The target is a DUF3858 domain-containing protein from Flavobacterium, possibly a single domain of it.

Target sequence: MLFFLNEKNPFKQEKREYPVDFGFPFAKRYAITITLPDNFEVENLPKSLGLIMEDNLGVFKFDVAVVDKKIQLSMIHQINEAIFPVDKYEMLKEYYKTMIAKQTEKIVLKRI

Starting antibody Fv, numbered sequentially along each chain: VH: EVQLLESGGGLVQPGGSLRLTCATSGFYKFSRNMSWVRQAPGKGLEWVSSYDEVESSPYYADSVKGRFTISRDNSKSTLSLHMNSLRAEDSALYFCAKQDWDASTGAWRTSWGQGTLVTVSS VL: DIQMTQSPSTLSASVGDRVTITCRASQSIDDELAWYQQKPGKAPKLLIYTASNLESGVPSRFSGSGSGTEFTLTISSLQPDDFATYYCQHDGSLPWTFGQGTKVEIK

Here is the predicted structure of the unmutated complex.
Amino acid sequence: MLFFLNEKNPFKQEKREYPVDFGFPFAKRYAITITLPDNFEVENLPKSLGLIMEDNLGVFKFDVAVVDKKIQLSMIHQINEAIFPVDKYEMLKEYYKTMIAKQTEKIVLKRI
Amino acid sequence: EVQLLESGGGLVQPGGSLRLTCATSGFYKFSRNMSWVRQAPGKGLEWVSSYDEVESSPYYADSVKGRFTISRDNSKSTLSLHMNSLRAEDSALYFCAKQDWDASTGAWRTSWGQGTLVTVSS
Amino acid sequence: DIQMTQSPSTLSASVGDRVTITCRASQSIDDELAWYQQKPGKAPKLLIYTASNLESGVPSRFSGSGSGTEFTLTISSLQPDDFATYYCQHDGSLPWTFGQGTKVEIK
């Protein structure tokens, strides 16, 4: 689990009758480099993933790769509108579910 | 459920042009590639072009680069393939395919249309 | 580009037989492989996605396995409706690449 990305999904209701209000548009960006110990290598790495909401309402990008015994990870979570209409709730719920699941995926190391 | 309907195929002479259109309908999800895949008579499946929804970028097979142009109109829920300088070897059934995120399995899956026939002959 | 090699190209079988089709990728594609059934003049029908996920509405006699470079489609007990051509596809990156197909014929 990536400890710096320990968010919970706020959208638990099956249906909503009112818009979601974030208060303001926002972006969260992370760029992390993890240097592996000499006696370890990567056994399992999360897959990169990109999701874009319709009408450019938001974007989630998660990129991870191993380069020269370093794990290079970047993540962008961007919400471009303060208020989401009720008809966007299912899209927003699925977006957060996927983002949170990706953030909790493990990087598995193996001792050489 | 996603539904895809291709149109615009037909008979054309070598060097001619056609525009294929794929109409998308049904419940939409997060998409990645919206693609054209073709199959010549008695042959296998060949990827032609994709529009990457996440990067907003077109991609083409080497065999069609410079001749074909893919475009996406989200306001009309359509994908288009402009085909220029057509050759006999472009004759095929052209399928539209749409790659969507399935949150229940955490995987991308692809839906297909029924295809539109393009015949290039003198 | 990632090349997909299917075997066999043609397979003769009887109803009730266990059928196995193999697909090899030229480099590791993790689990980013789909299997399709296609009948003449029809669109490919998705059977399996992400190597092993059975598509909704596809009979349970179909299964997929493998990861990395070696993948298998299995039909546990062949039925009359299963005589068709089968394709594997790498769909995890562009270009999409397809195996050359396996025609399953009645013996």

All structures and outcomes below are computed, not measured.

The first step combines heavy-chain F30W with light-chain D30L, and the predicted result is a large regression from the starting design. Heavy-chain Phe30, in CDR-H1, originally rests against target Leu51, Ile52, Met53, Met91, Glu94 and Tyr95, while light-chain Asp30, in CDR-L1, forms a salt bridge with target Lys47. The variant cannot be placed reliably. Tryptophan adds bulk and leucine removes a charge, so either could be responsible.

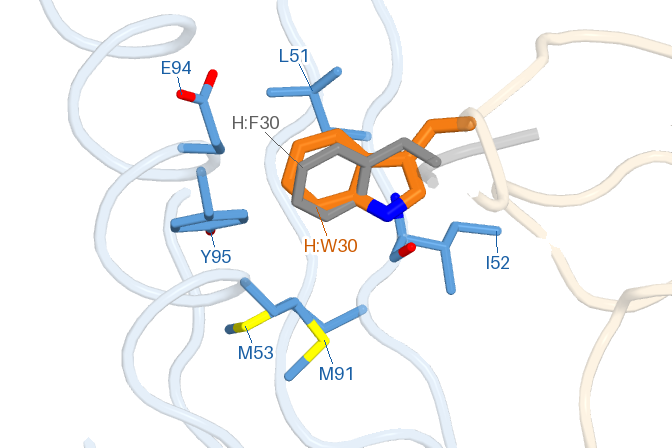
Heavy-chain F30W near target Leu51, Met53, Met91 and Tyr95, with the old side chain gray, the new one orange and target residues blue. In every panel, a dashed line is a polar contact in that particular model; some don't hold up in repeat predictions, and the text doesn't count them.

In terms of binding, heavy-chain V54R with E55D presumably makes the antibody far inferior to the best design so far. In CDR-H2, Val54 lies against target Gly50 and Glu55 pairs with target Lys61. The variant has no dependable binding mode. Arginine may be too large or be repelled by that lysine, and the shorter aspartate may fail to reach it.

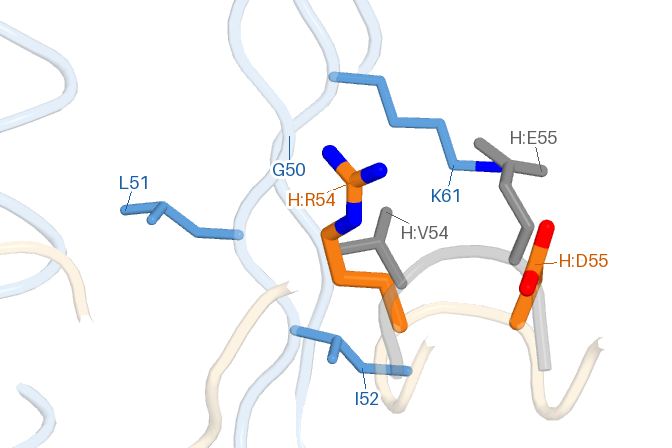
Heavy-chain V54R and E55D, overlaid on the earlier pose, with target Gly50 and Lys61.

Heavy-chain F30W alone gives a much worse predicted binder. The contacts of Phe30 give way to an uncertain placement, so this substitution is damaging even with light-chain Asp30 intact. The largely hydrophobic site between the target's strand and helix probably cannot accommodate an indole.

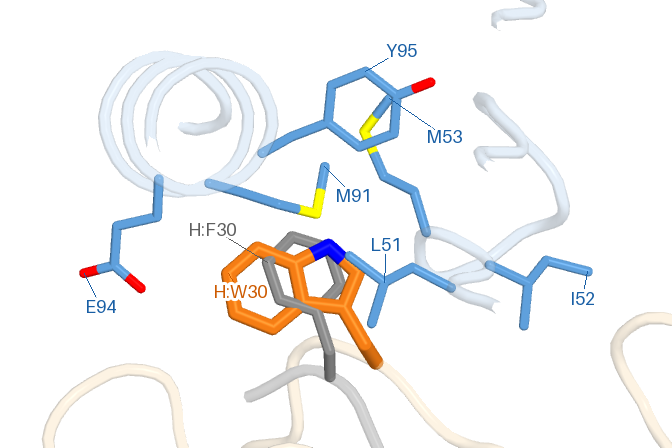
Heavy-chain F30W among target Leu51, Ile52, Met53, Met91, Glu94 and Tyr95.

Light-chain D30E is expected to leave the antibody a far weaker binder. Asp30 both touches target Lys47 and pairs with its charge, whereas the glutamate variant yields no trustworthy complex. Since the charge is retained, side-chain length may be what matters.

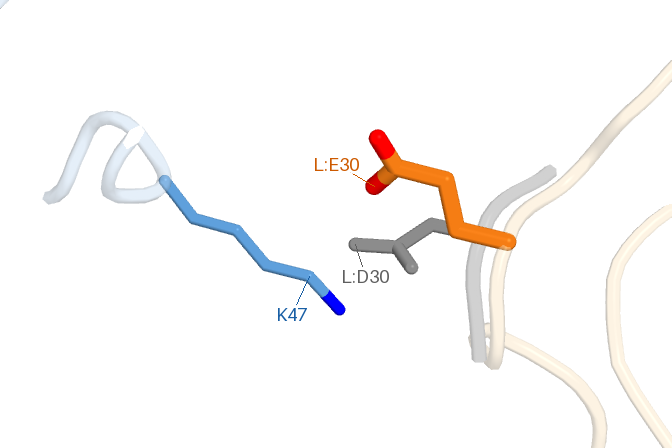
Light-chain D30E beside target Lys47.

With heavy-chain F30Y, modelled target engagement is reduced relative to the best design so far, which is still the starting one. The packing of Phe30 is again replaced by an unresolved pose. Tyrosine adds only a hydroxyl, but that group may carry a cost in size and desolvation among target leucine and methionine side chains.

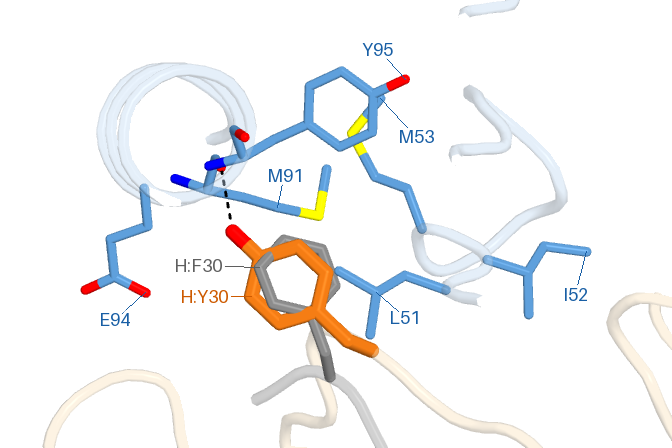
Heavy-chain F30Y near target Leu51, Met53, Met91 and Tyr95.

The next step, heavy-chain S56R, is a predicted improvement and is carried forward. Ser56, in CDR-H2, has no lasting contact, but the longer arginine hydrogen-bonds to Asn56 in a target loop. Heavy-chain Tyr28 also gains hydrogen bonds to the backbone of target Ile52 and Glu54 and packs against Met91. These gains apparently outweigh the loss of the bridge from heavy-chain Glu55 to target Lys61 and of the contact between heavy-chain Trp108 and target Leu51.

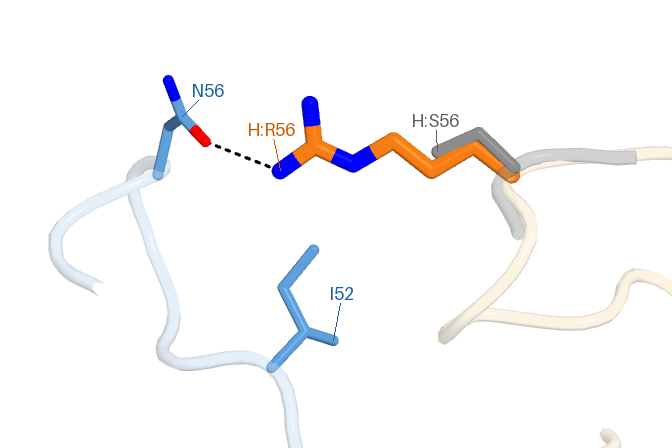
Heavy-chain S56R with target Ile52 and Asn56.

Light-chain T50Q presumably leaves binding on par with the best design so far, and it is not kept. At this CDR-L2 position, threonine and glutamine alike only graze target Lys47. Elsewhere, heavy-chain Glu55 recovers its salt bridge while heavy-chain Trp101 loses a hydrogen bond to target Thr98, changes that may offset each other.

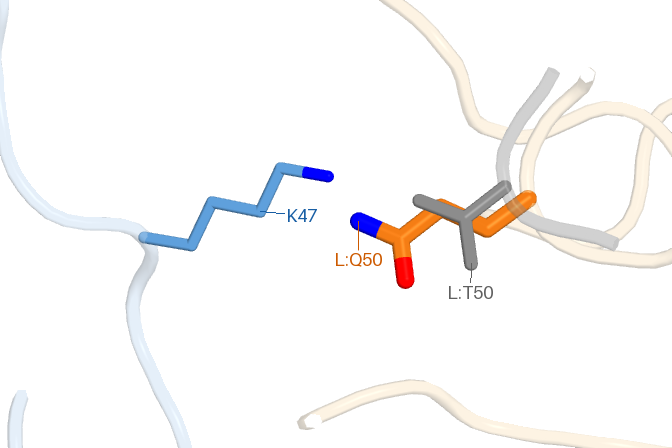
Light-chain T50Q near target Lys47.

Heavy-chain R56Y produces a much worse binder in the prediction. The arginine that hydrogen-bonds to target Asn56 is gone, and no convincing pose emerges. Serine also lacks that bond yet permits a defined complex, so the rigid aromatic ring may itself be a poor fit.

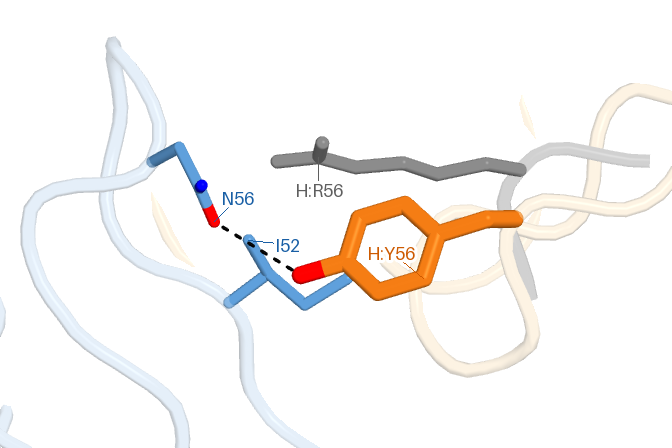
Heavy-chain R56Y with target Ile52 and Asn56.

Heavy-chain W101F together with light-chain E32D makes a stronger predicted binder, and both substitutions are retained. In CDR-H3, Phe101 preserves the tryptophan's packing against target Leu49, Leu51 and Thr98, though not its hydrogen bond to Thr98. In CDR-L1, Asp32 forms a salt bridge with target Lys47, which Glu32 scarcely reaches. Heavy-chain Tyr28 gives up its recently gained contacts, while its neighbour Lys29 acquires a backbone hydrogen bond with target Glu54 and packs against Met91 and Glu94. Neither substitution can be credited separately.

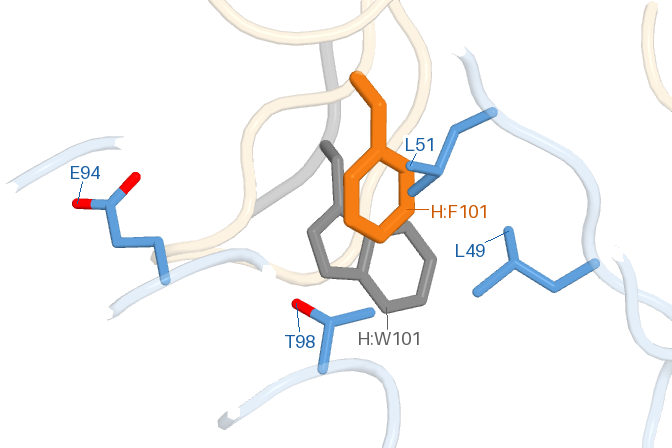
Heavy-chain W101F near target Leu49, Leu51, Glu94 and Thr98.

Modelled engagement falls sharply with heavy-chain K29S. Besides the contacts just described, Lys29 forms a salt bridge with target Glu94, and serine replaces all of this with a hydrogen bond to that glutamate. Nearby, heavy-chain Tyr28, Ser31 and Arg32 lose their contacts with target Glu54, Ile52 and Gly50, respectively. The long, positive side chain thus appears to anchor much of CDR-H1.

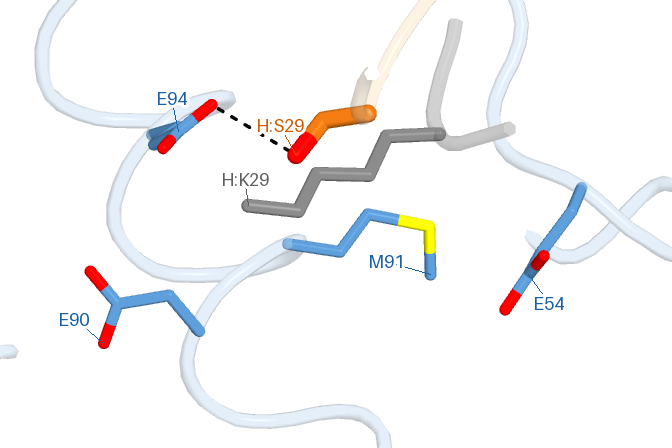
Heavy-chain K29S with target Glu54, Glu90, Met91 and Glu94.

Heavy-chain D100L is computed to improve on the best design so far and takes its place. Neither aspartate nor leucine at this CDR-H3 position touches the target consistently, so the contacts do not explain the gain. An effect on the loop's conformation is possible.

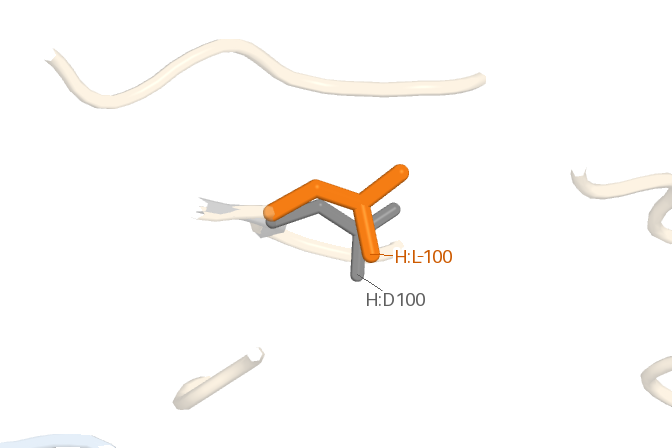
Heavy-chain D100L, with no target residue close enough to be drawn.

Heavy-chain K29A with light-chain D32E is expected to make the antibody far inferior. Ala29 keeps the backbone hydrogen bond with target Glu54 but loses the packing against Met91 and Glu94 and the salt bridge. Glu32 again only brushes target Lys47, although light-chain Asp30 regains its own bridge to that lysine. Heavy-chain Phe30 also loses contact with target Met91. The outcome agrees with a need for lysine at heavy-chain position 29, but either substitution may contribute.

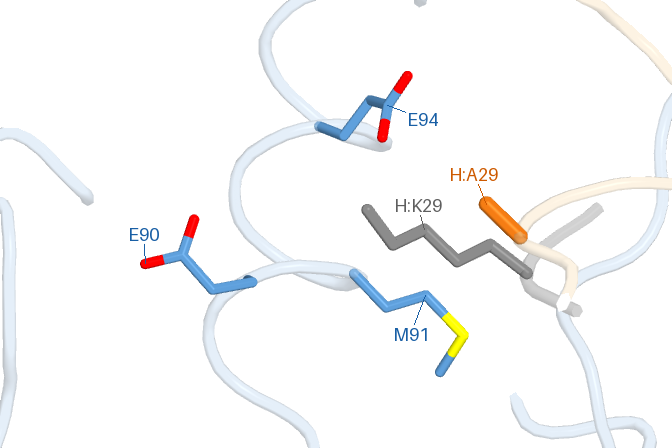
Heavy-chain K29A near target Glu90, Met91 and Glu94.

Heavy-chain F30Y paired with F101V yields a worse predicted binder. Here Tyr30 does occupy the phenylalanine's site, keeping its packing and adding hydrogen bonds to the backbone of target Met91 and Tyr95. The smaller Val101 retains target Leu51 but loses Leu49 and Thr98. Heavy-chain Ala103 picks up Thr98, but heavy-chain Trp108 leaves target Leu49 and Gly50, and heavy-chain Asp102 approaches the like charge of target Glu94. Thinner hydrophobic coverage may explain the decline, though tyrosine is also unfavorable on its own in the starting design.

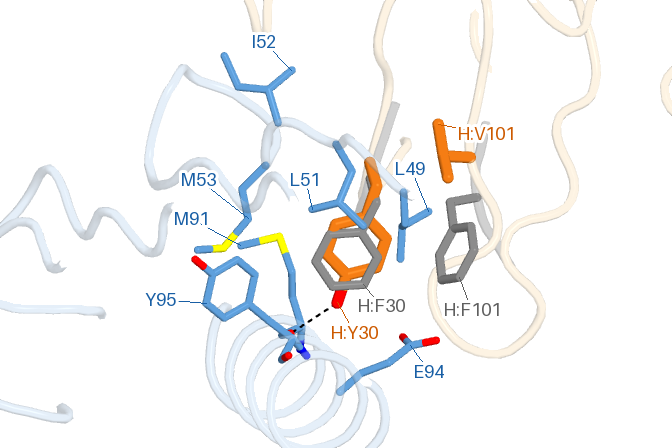
Heavy-chain F30Y and F101V with target Leu49, Leu51, Met53, Met91 and Tyr95.

Heavy-chain R32K with F101E leaves a much weaker binder by prediction. Beforehand, Arg32 in CDR-H1 lies over target Gly50, and Phe101 covers Leu49, Leu51 and Thr98; afterwards, the pose is uncertain. A carboxylate against leucines is the likelier problem, but the lysine's effect is not isolated.

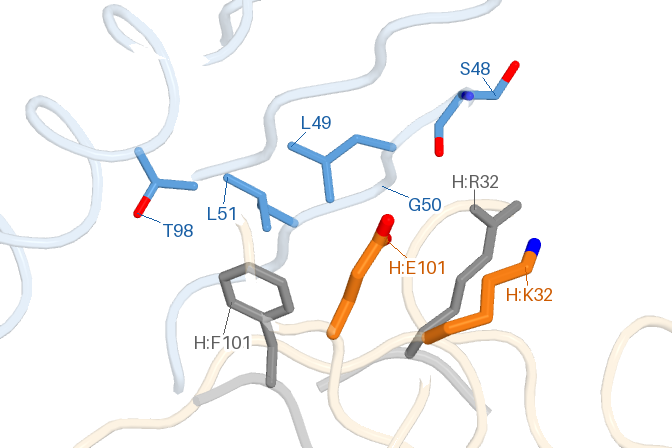
Heavy-chain R32K and F101E with target Leu49, Gly50, Leu51 and Thr98.

The best design overall carries heavy-chain S56R, D100L and W101F and light-chain E32D. It is predicted to bind far better than the starting design, with a confidently modelled interface.

Final sequence: VH: EVQLLESGGGLVQPGGSLRLTCATSGFYKFSRNMSWVRQAPGKGLEWVSSYDEVERSPYYADSVKGRFTISRDNSKSTLSLHMNSLRAEDSALYFCAKQLFDASTGAWRTSWGQGTLVTVSS VL: DIQMTQSPSTLSASVGDRVTITCRASQSIDDDLAWYQQKPGKAPKLLIYTASNLESGVPSRFSGSGSGTEFTLTISSLQPDDFATYYCQHDGSLPWTFGQGTKVEIK

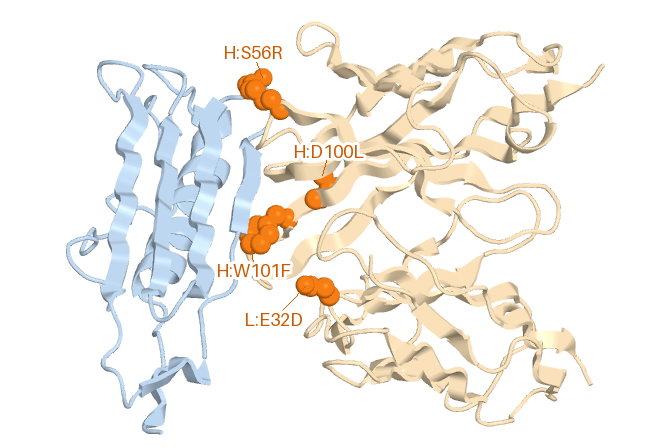
The final complex, with the target pale blue, the binder pale orange and the substituted side chains as orange spheres.

For this target, the predictions favor aromatic coverage of the surface formed by its Leu49–Met53 strand and the helix bearing Met91, Tyr95 and Thr98. Heavy-chain Phe30, Phe101 and Trp108 provide that coverage. Complementary charges surround it: heavy-chain Lys29 meets target Glu94, heavy-chain Glu55 meets target Lys61, and light-chain Asp31 and Asp32 meet target Lys47. CDR-H1 adds backbone hydrogen bonds to target Ile52 and Glu54. Heavy-chain Arg56 and Leu100 are also favored, although neither shows a steady target contact in the final model.

The predictions argue against rings larger than phenylalanine at heavy-chain position 30, short side chains at 29, tyrosine at 56 and glutamate at light-chain position 30. Less certainly, because they appear only in paired substitutions, they also disfavor a small or acidic residue at heavy-chain position 101, arginine at 54 with aspartate at 55, and glutamate at light-chain position 32.